Changing a nanobody against a conserved Coprothermobacter protein

The target, a putative conserved archaeal protein from Coprothermobacter (possibly just one domain of it): MNSLINENSSKKKVVIVISSGDKQVIMPALNMALKSKRDNLYEDVKVQFFGISQKIAAEDPDVQELISELVKAGISPMACRHISDKFEVTVKLDNLGFDNVQIPIEIAKLVNEGYIPMVF

The starting binder, a 126-residue nanobody: QVQLVESGGGLVQAGDSLRLSCAASGRLFSKLAMAWFRQAPGKEREFVAAINRNGDTTYYADSVRGRFTISKDNAKNTVNLRMNSLKSEDTAIYYCAAVVRFLDVSDLTPDKMDYWGQGTQVTVSS

A model of the two together, with the target as the first chain:
Amino acid sequence: MNSLINENSSKKKVVIVISSGDKQVIMPALNMALKSKRDNLYEDVKVQFFGISQKIAAEDPDVQELISELVKAGISPMACRHISDKFEVTVKLDNLGFDNVQIPIEIAKLVNEGYIPMVF
Amino acid sequence: QVQLVESGGGLVQAGDSLRLSCAASGRLFSKLAMAWFRQAPGKEREFVAAINRNGDTTYYADSVRGRFTISKDNAKNTVNLRMNSLKSEDTAIYYCAAVVRFLDVSDLTPDKMDYWGQGTQVTVSS
Repeated sequence: MNSLINENSSKKKVVIVISSGDKQVIMPALNMALKSKRDNLYEDVKVQFFGISQKIAAEDPDVQELISELVKAGISPMACRHISDKFEVTVKLDNLGFDNVQIPIEIAKLVNEGYIPMVF
Repeated sequence: QVQLVESGGGLVQAGDSLRLSCAASGRLFSKLAMAWFRQAPGKEREFVAAINRNGDTTYYADSVRGRFTISKDNAKNTVNLRMNSLKSEDTAIYYCAAVVRFLDVSDLTPDKMDYWGQGTQVTVSS
């Protein structure tokens, strides 16, 4: 219990957007999402893969293991359906627990609902 | 968190049918591939049947193909195993199992499962 702040729990909502093709960027972003969810650091935590990161997620076992941990923690990661189709990874990402969606529409919806985007 | 509870086991005669159910708790059920494993006395736990998270693709061990049917009901958070034409060699403890990361049939091993039920005994007498 944190005795330094006794205010209402008006915590912010975040969406972590992962676009990087660099595993050394992707892994810390996923770990941050996971810790943020497990420790209730935000009111809500969403995760979106958008771009080359979707291909890395479909190919890299270490990234896949962290994604599995996110799903177990209650975060269903999103991926751009169009990009998943172009990389031919749609079925594989679905089987890893992703929701393949229209990311431009989904990010706009989340921002309009008060989610703060953090891009990696 | 997912908790899995099997039911429907019991003693039956060879040739009979039996239906096992697995009830799952938690919000993750629609994200899980589901499987049944079994373990006969003195043997290793072996794969029986699996169904992907959408419920549209099923997998069976050769020893049960054509006799057993797996189904998944996401609305009720249940997985069922209908076992027809039971044989004495089907006698085992049957375990419901679940996994998030399911890419292909090589993932249908006990060490790859994320969640396990406690098991239900099926005994087939001649």

The site combines helical target residues, including Gln64, Ser68, Val71, Lys72, Lys92, Asp94, Asn95 and Leu96, with loop residues such as Ser76 and Gly97 and the strand residue Asp99. Numbering runs straight along each chain, with no antibody scheme. Nothing here is measured at the bench: both the structures and the effect of each change are computed.

At the start, the binder's CDR1 rests Leu28 against the target's Val71 and Lys72, while Lys31 reaches Val71, Ser76, Gly97 and Asp99. In CDR2, Arg53 and Asn54 engage the target's Asp94. CDR3 sets Val100 against Ser68 and Val71, Arg101 against Gln64 and Leu96, and Leu103 against Lys92 and Leu96, and its Asp114 pairs with Lys72. Each round modifies the running best and is compared with it.

Round 1 is R53H, and the predicted effect is positive. The binder's Arg53 makes a salt bridge with the target's Asp94 and a hydrogen bond to its backbone. His53 instead lies against Asn95, hydrogen bonding to both its side chain and its backbone. Elsewhere, the binder's Lys31 gains contact with Gly97 and its Tyr115 with Lys72, while the hydrogen bonds from Lys31 to Ser76 and from Asn54 to Asp94 disappear. A compact polar ring fitted to Asn95 seems to be worth more here than a flexible charge pair. R53H is carried forward.

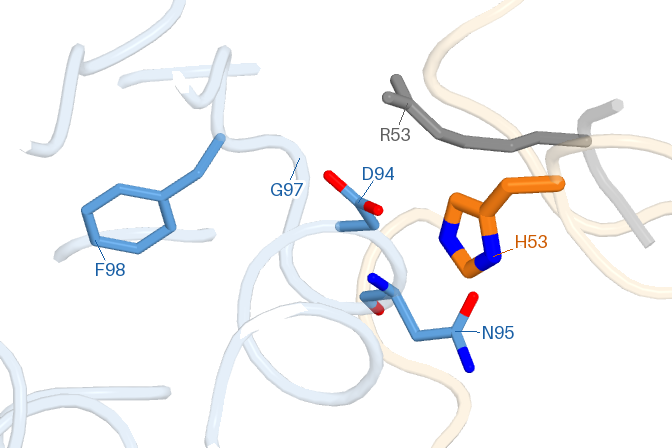
R53H beside the target's Asp94, Asn95, Gly97 and Phe98, with the old side chain in gray, the new one in orange and target residues in blue. Throughout, dashed lines are the polar contacts of just the one model drawn; the text counts only contacts that most of the models share.

Round 2 combines R101K and D114S, and it ranks far worse. The variant has no reliable predicted placement on the target, so there are no new contacts to read. In the running best, Arg101 hydrogen bonds to the target's Gln64 and touches Leu96, and Asp114 makes a salt bridge with Lys72. Lysine preserves the charge at 101, whereas serine removes it at 114, but this round alone cannot assign the blame. Neither change is kept.

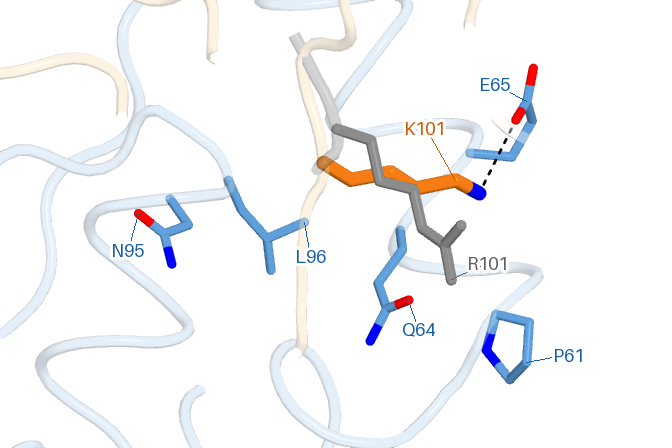
R101K with the target's Pro61, Gln64, Glu65, Asn95 and Leu96.

Round 3 pairs R101K with F102L, and the design ranks better. Lys101 stays against the target's Leu96 but gives up arginine's contact with Gln64. Leu102 makes the same backbone-to-backbone hydrogen bond with Asn95 that Phe102 does, and the binder's Asn52 gains a hydrogen bond to Asn95. That added anchoring may be the benefit, though neither change can claim it alone. Since lysine is acceptable at 101 here, suspicion for round 2 shifts toward D114S. Both changes join the running best.

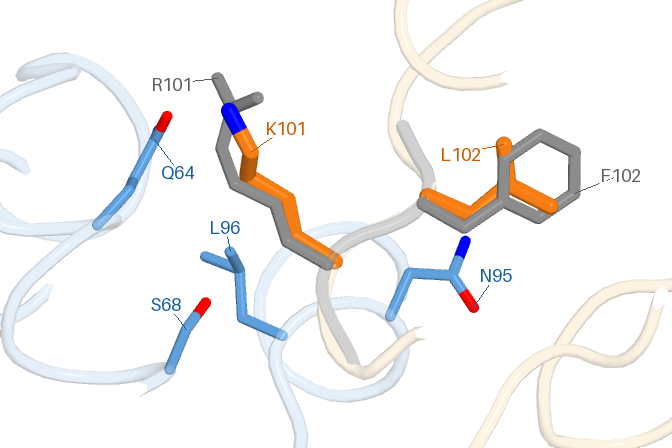
R101K and F102L near the target's Gln64, Ser68, Asn95 and Leu96.

Round 4 tries L102I, with a strongly negative predicted effect. The binder no longer settles into a dependable position. Leu102 holds the target's Asn95 only through its backbone, so the contacts do not explain why an isomer fares so differently. Isoleucine branches right beside the main chain, unlike leucine or phenylalanine, and may disfavor the loop shape that presents this hydrogen bond. Leu102 stays.

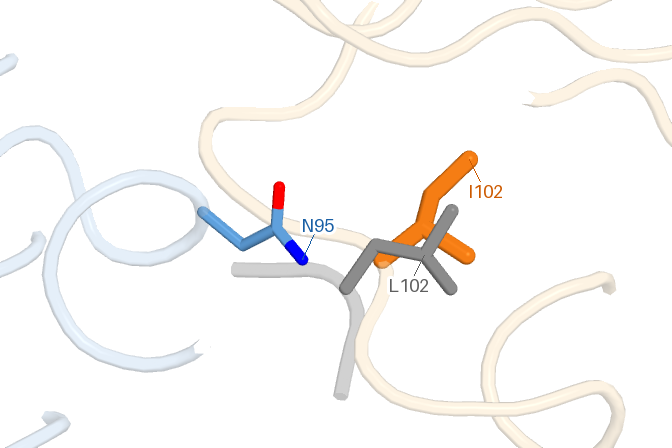
L102I next to the target's Asn95.

Round 5 makes L28I and L102Y together, and the pair ranks much worse. The prediction cannot place the complex with confidence. Beforehand, the binder's Leu28 touches the target's Val71, and Leu102 has its backbone bond to Asn95. Isoleucine could alter the fit at Val71, or tyrosine's hydroxyl could be unwelcome at 102. Ring size alone is a weak explanation, since earlier designs accommodate phenylalanine there. The two effects cannot be separated, and both changes are dropped.

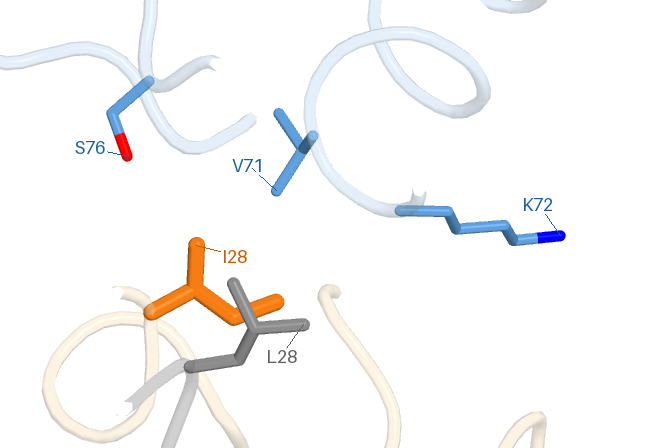
L28I with the target's Val71, Lys72 and Ser76.

Round 6 is L102K, and the predicted effect is sharply negative. No trustworthy binding arrangement emerges, although lysine could in principle make the same backbone bond to the target's Asn95. A positive charge may sit badly near the target's Lys92, or the loop may need a hydrophobic side chain to hold its shape. Either would fit the tolerance for leucine and phenylalanine, but both are inferences. The running best is unchanged.

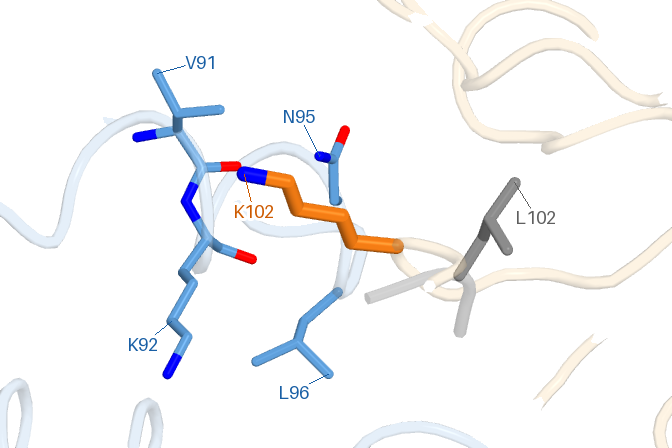
L102K laid onto the earlier design's pose, with the target's Val91, Lys92, Asn95 and Leu96.

In round 7, K101T ranks far worse. The binder's Lys101 lies against the target's Leu96, and with threonine the whole placement becomes uncertain. Arginine and lysine both offer a long hydrocarbon stem that can cover a leucine while leaving the charged tip in water. Threonine is short, neutral and branched near the backbone, so it probably cannot do that job. Lys101 is retained.

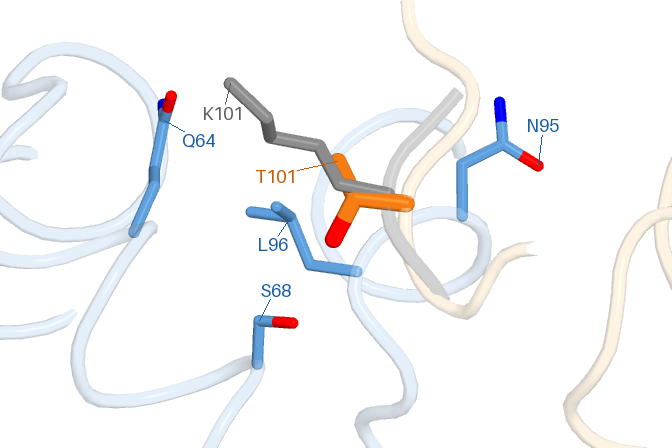
K101T among the target's Gln64, Ser68, Asn95 and Leu96.

Round 8 brings V100L, and the design ranks a great deal worse. Val100 fits against the target's Ser68 and Val71, while the leucine variant yields no credible docked structure. Both side chains are hydrophobic, which points to shape as the problem. Leucine reaches farther and may hold CDR3 away from a helix that valine meets closely. Val100 remains.

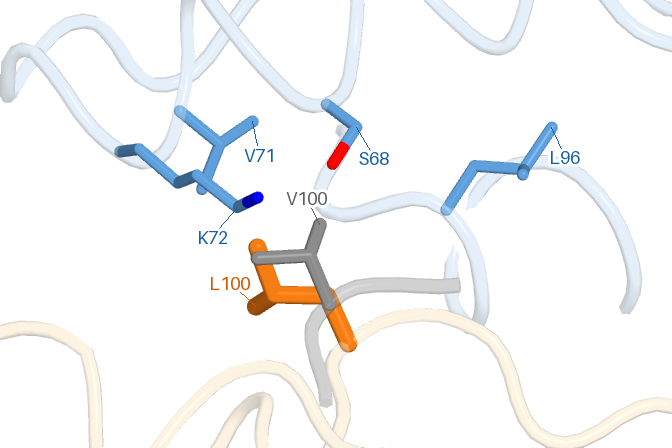
V100L facing the target's Ser68, Val71, Lys72 and Leu96.

Round 9 tests L103P, and its predicted effect is heavily negative. The binder's Leu103 covers the target's Lys92, Asn95 and Leu96, and with proline there is no settled interface to compare. Proline has less reach, lacks a backbone NH and constrains the chain right beside the bond from Leu102 to Asn95. Lost surface and a distorted loop are both plausible causes. The change is discarded.

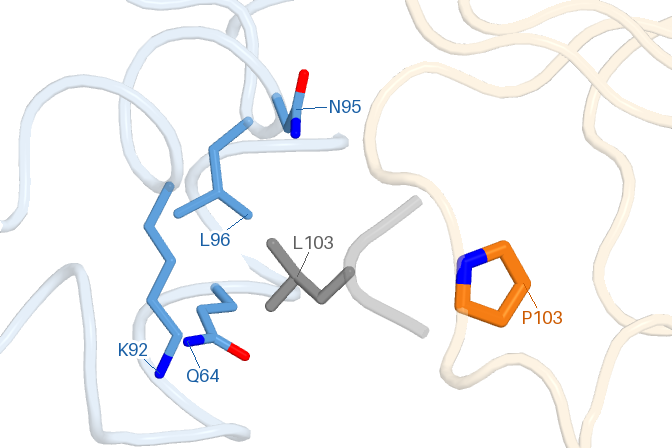
L103P superimposed on the earlier design's pose, with the target's Gln64, Lys92, Asn95 and Leu96.

Round 10 is L103M, which ranks better. Met103 keeps leucine's contacts with the target's Lys92 and Leu96, leaves Asn95 and reaches Gln64. The binder's Lys101 also comes against Gln64, while His53 loses its hydrogen bond to the Asn95 side chain. Methionine is longer and more flexible than leucine, and probably spans this patch more fully while remaining hydrophobic. L103M enters the running best.

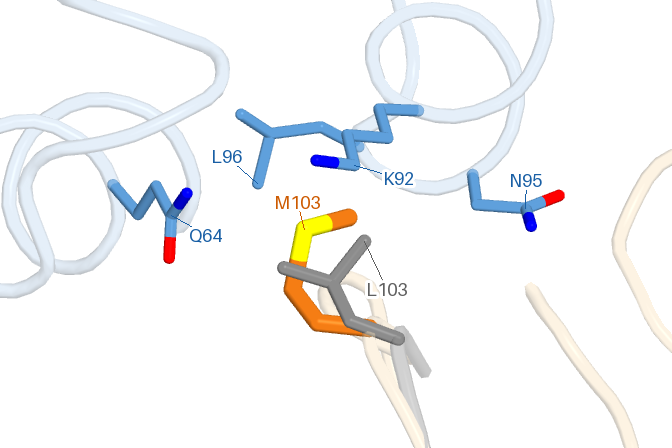
L103M with the target's Gln64, Lys92, Asn95 and Leu96.

Round 11 combines M103F with D114S, and the predicted effect is strongly negative. The binder's position is left unresolved, so there is no telling whether phenylalanine takes over methionine's contacts with the target's Gln64, Lys92 and Leu96. Serine certainly cannot reproduce the salt bridge from Asp114 to Lys72. D114S is common to this loss and that of round 2, making it the likelier cause, though the ring is not cleared by this result. Both changes are set aside.

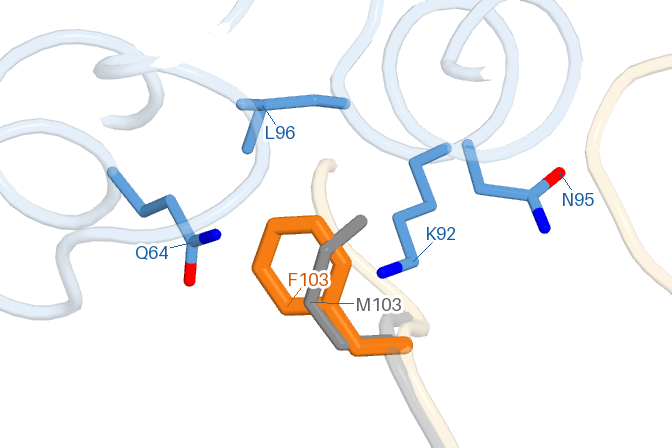
M103F overlaid on the earlier design's pose, with the target's Gln64, Lys92, Asn95 and Leu96.

Round 12 makes the reversion H53R, and it ranks far worse. Where His53 lies against the target's Asn95 and bonds to its backbone, Arg53 touches Asp94 and Gly97 and hydrogen bonds to the backbones of Asp94 and Phe98. The binder's Lys31 gains contact with Val71, but Asn52 and Leu102 both lose their hydrogen bonds to Asn95, and Met103 leaves Gln64. Arginine thus finds partners of its own while apparently pulling the surrounding interface out of register. This agrees with round 1, and His53 stays.

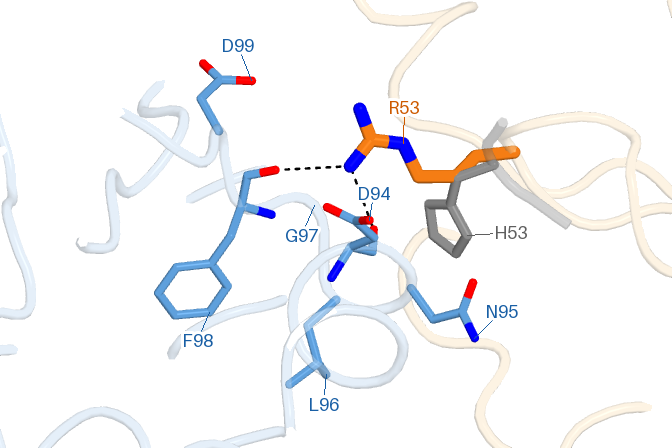
H53R alongside the target's Asp94, Asn95, Leu96, Gly97, Phe98 and Asp99.

Round 13 pairs M103F with T109L, and the predicted effect is positive. Phe103 keeps methionine's contacts with the target's Gln64, Lys92 and Leu96 and adds Asn95. His53 regains its hydrogen bond to the Asn95 side chain, the binder's Leu28 meets Lys72, and Val100 reaches Leu96. Position 109 has no persistent target contact as either threonine or leucine. A broad ring covering the patch is the natural explanation, but an indirect effect of Leu109 on the loop cannot be excluded. Phenylalanine is evidently acceptable in this combination, which strengthens the case against D114S in round 11. Both changes are carried forward.

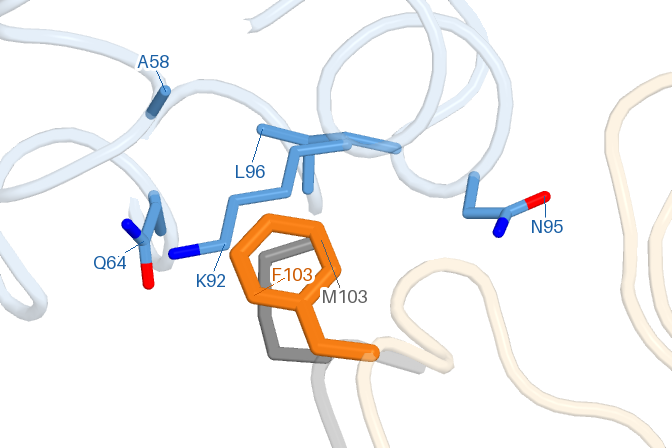
M103F with the target's Ala58, Gln64, Lys92, Asn95 and Leu96.

Round 14 is K31Q, and the design ranks much worse. In the running best, Lys31 lies along the target's Ser76 and Gly97, hydrogen bonds to Ser76 and forms a salt bridge with Asp99. The glutamine variant cannot be placed reliably. Glutamine can donate hydrogen bonds but is shorter and uncharged, so the missing charge pair is a likely cause. Lys31 is kept.

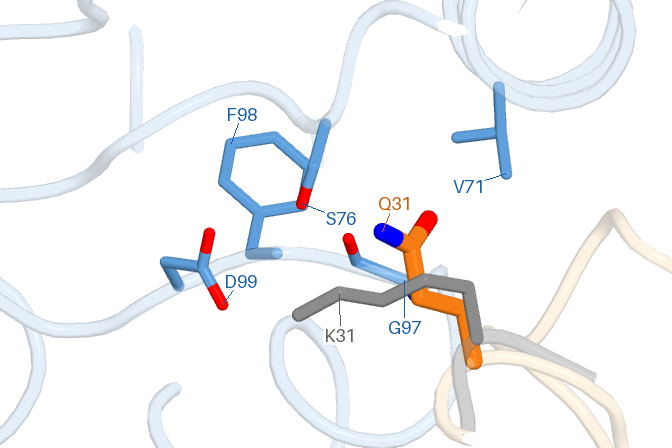
K31Q laid onto the earlier design's pose, with the target's Val71, Ser76, Gly97, Phe98 and Asp99.

Round 15 tries K31Y, with a large negative predicted effect. Again no convincing complex forms in the model. Tyrosine has reach and a hydroxyl, but it is bulky and cannot replace the salt bridge to the target's Asp99. Together with the glutamine result, this suggests that hydrogen bonding ability is not enough and the spot wants a slender, positive side chain. The running best stands.

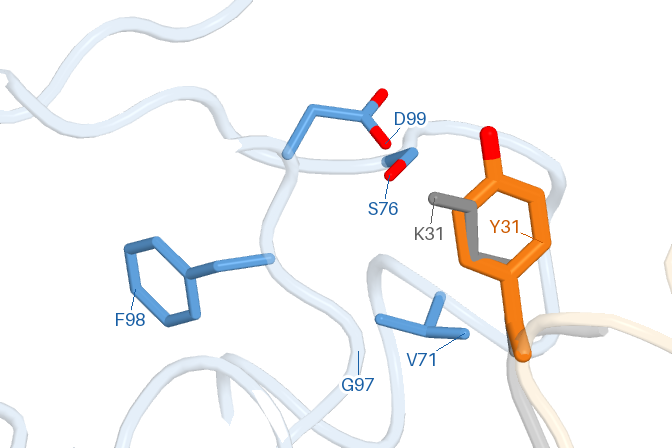
K31Y placed on the earlier design's pose, with the target's Val71, Ser76, Gly97, Phe98 and Asp99.

In round 16, K101P ranks far worse. Lys101 at this stage hydrogen bonds to the target's Gln64 and rests against Leu96, and with proline the binding arrangement becomes too uncertain to interpret. Like threonine, proline lacks the length and charge of lysine or arginine, and it may also bend a closely fitted stretch of CDR3. The change is not kept.

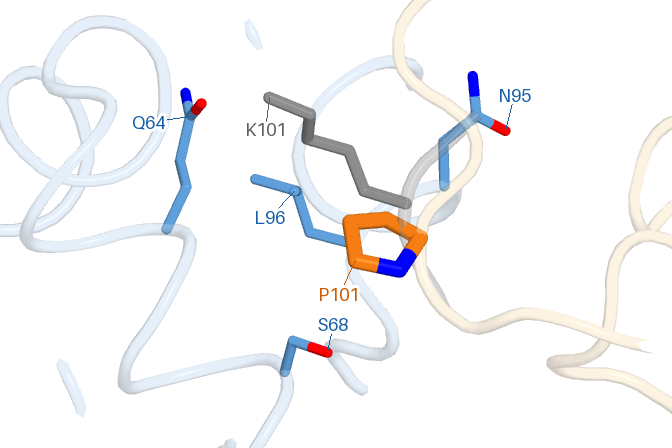
K101P near the target's Gln64, Ser68, Asn95 and Leu96.

The best design overall comes from round 13 and carries R53H, R101K, F102L, L103F and T109L relative to the start. It ranks far better than the starting nanobody, and its predicted interface is confident.

Its sequence: QVQLVESGGGLVQAGDSLRLSCAASGRLFSKLAMAWFRQAPGKEREFVAAINHNGDTTYYADSVRGRFTISKDNAKNTVNLRMNSLKSEDTAIYYCAAVVKLFDVSDLLPDKMDYWGQGTQVTVSS

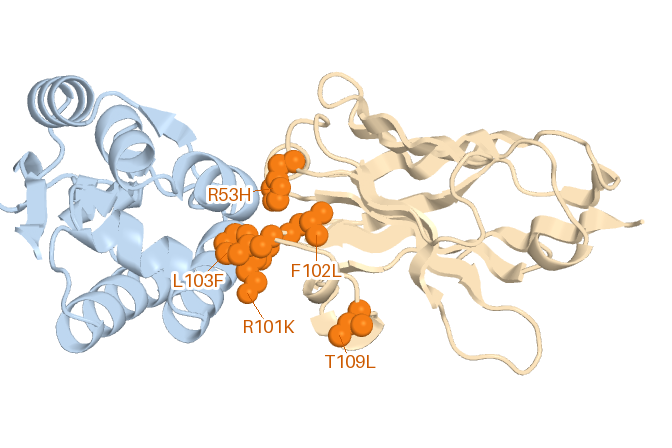
The whole final complex, with the target in pale blue, the binder in pale orange and side chains that differ from the start as orange spheres.

For this target, the predictions favor a binder that surrounds Asn95 with hydrogen bonds, supplied here by Asn52, His53 and the backbone of Leu102. Histidine is preferred to arginine at 53, and 102 accepts leucine or phenylalanine. Next to that, the target's Leu96 and its neighbors want close coverage: a small valine at binder position 100, a long lysine or arginine at 101, and a large hydrophobic residue at 103, where methionine improves on leucine and phenylalanine ranks best in the company of Leu109.

The predictions also favor keeping the charge pairs, binder Lys31 with target Asp99 and binder Asp114 with target Lys72, although the evidence for 114 comes only from paired changes. Leu28 and Tyr115 add cover at Lys72. The changes to avoid are neutral replacements at 31, leucine at 100, threonine at 101, isoleucine or lysine at 102, proline at 101 or 103, and the combination of L28I with L102Y. Even swaps that look conservative can undo the modelled interface when they alter branching or reach within residues 100 to 103.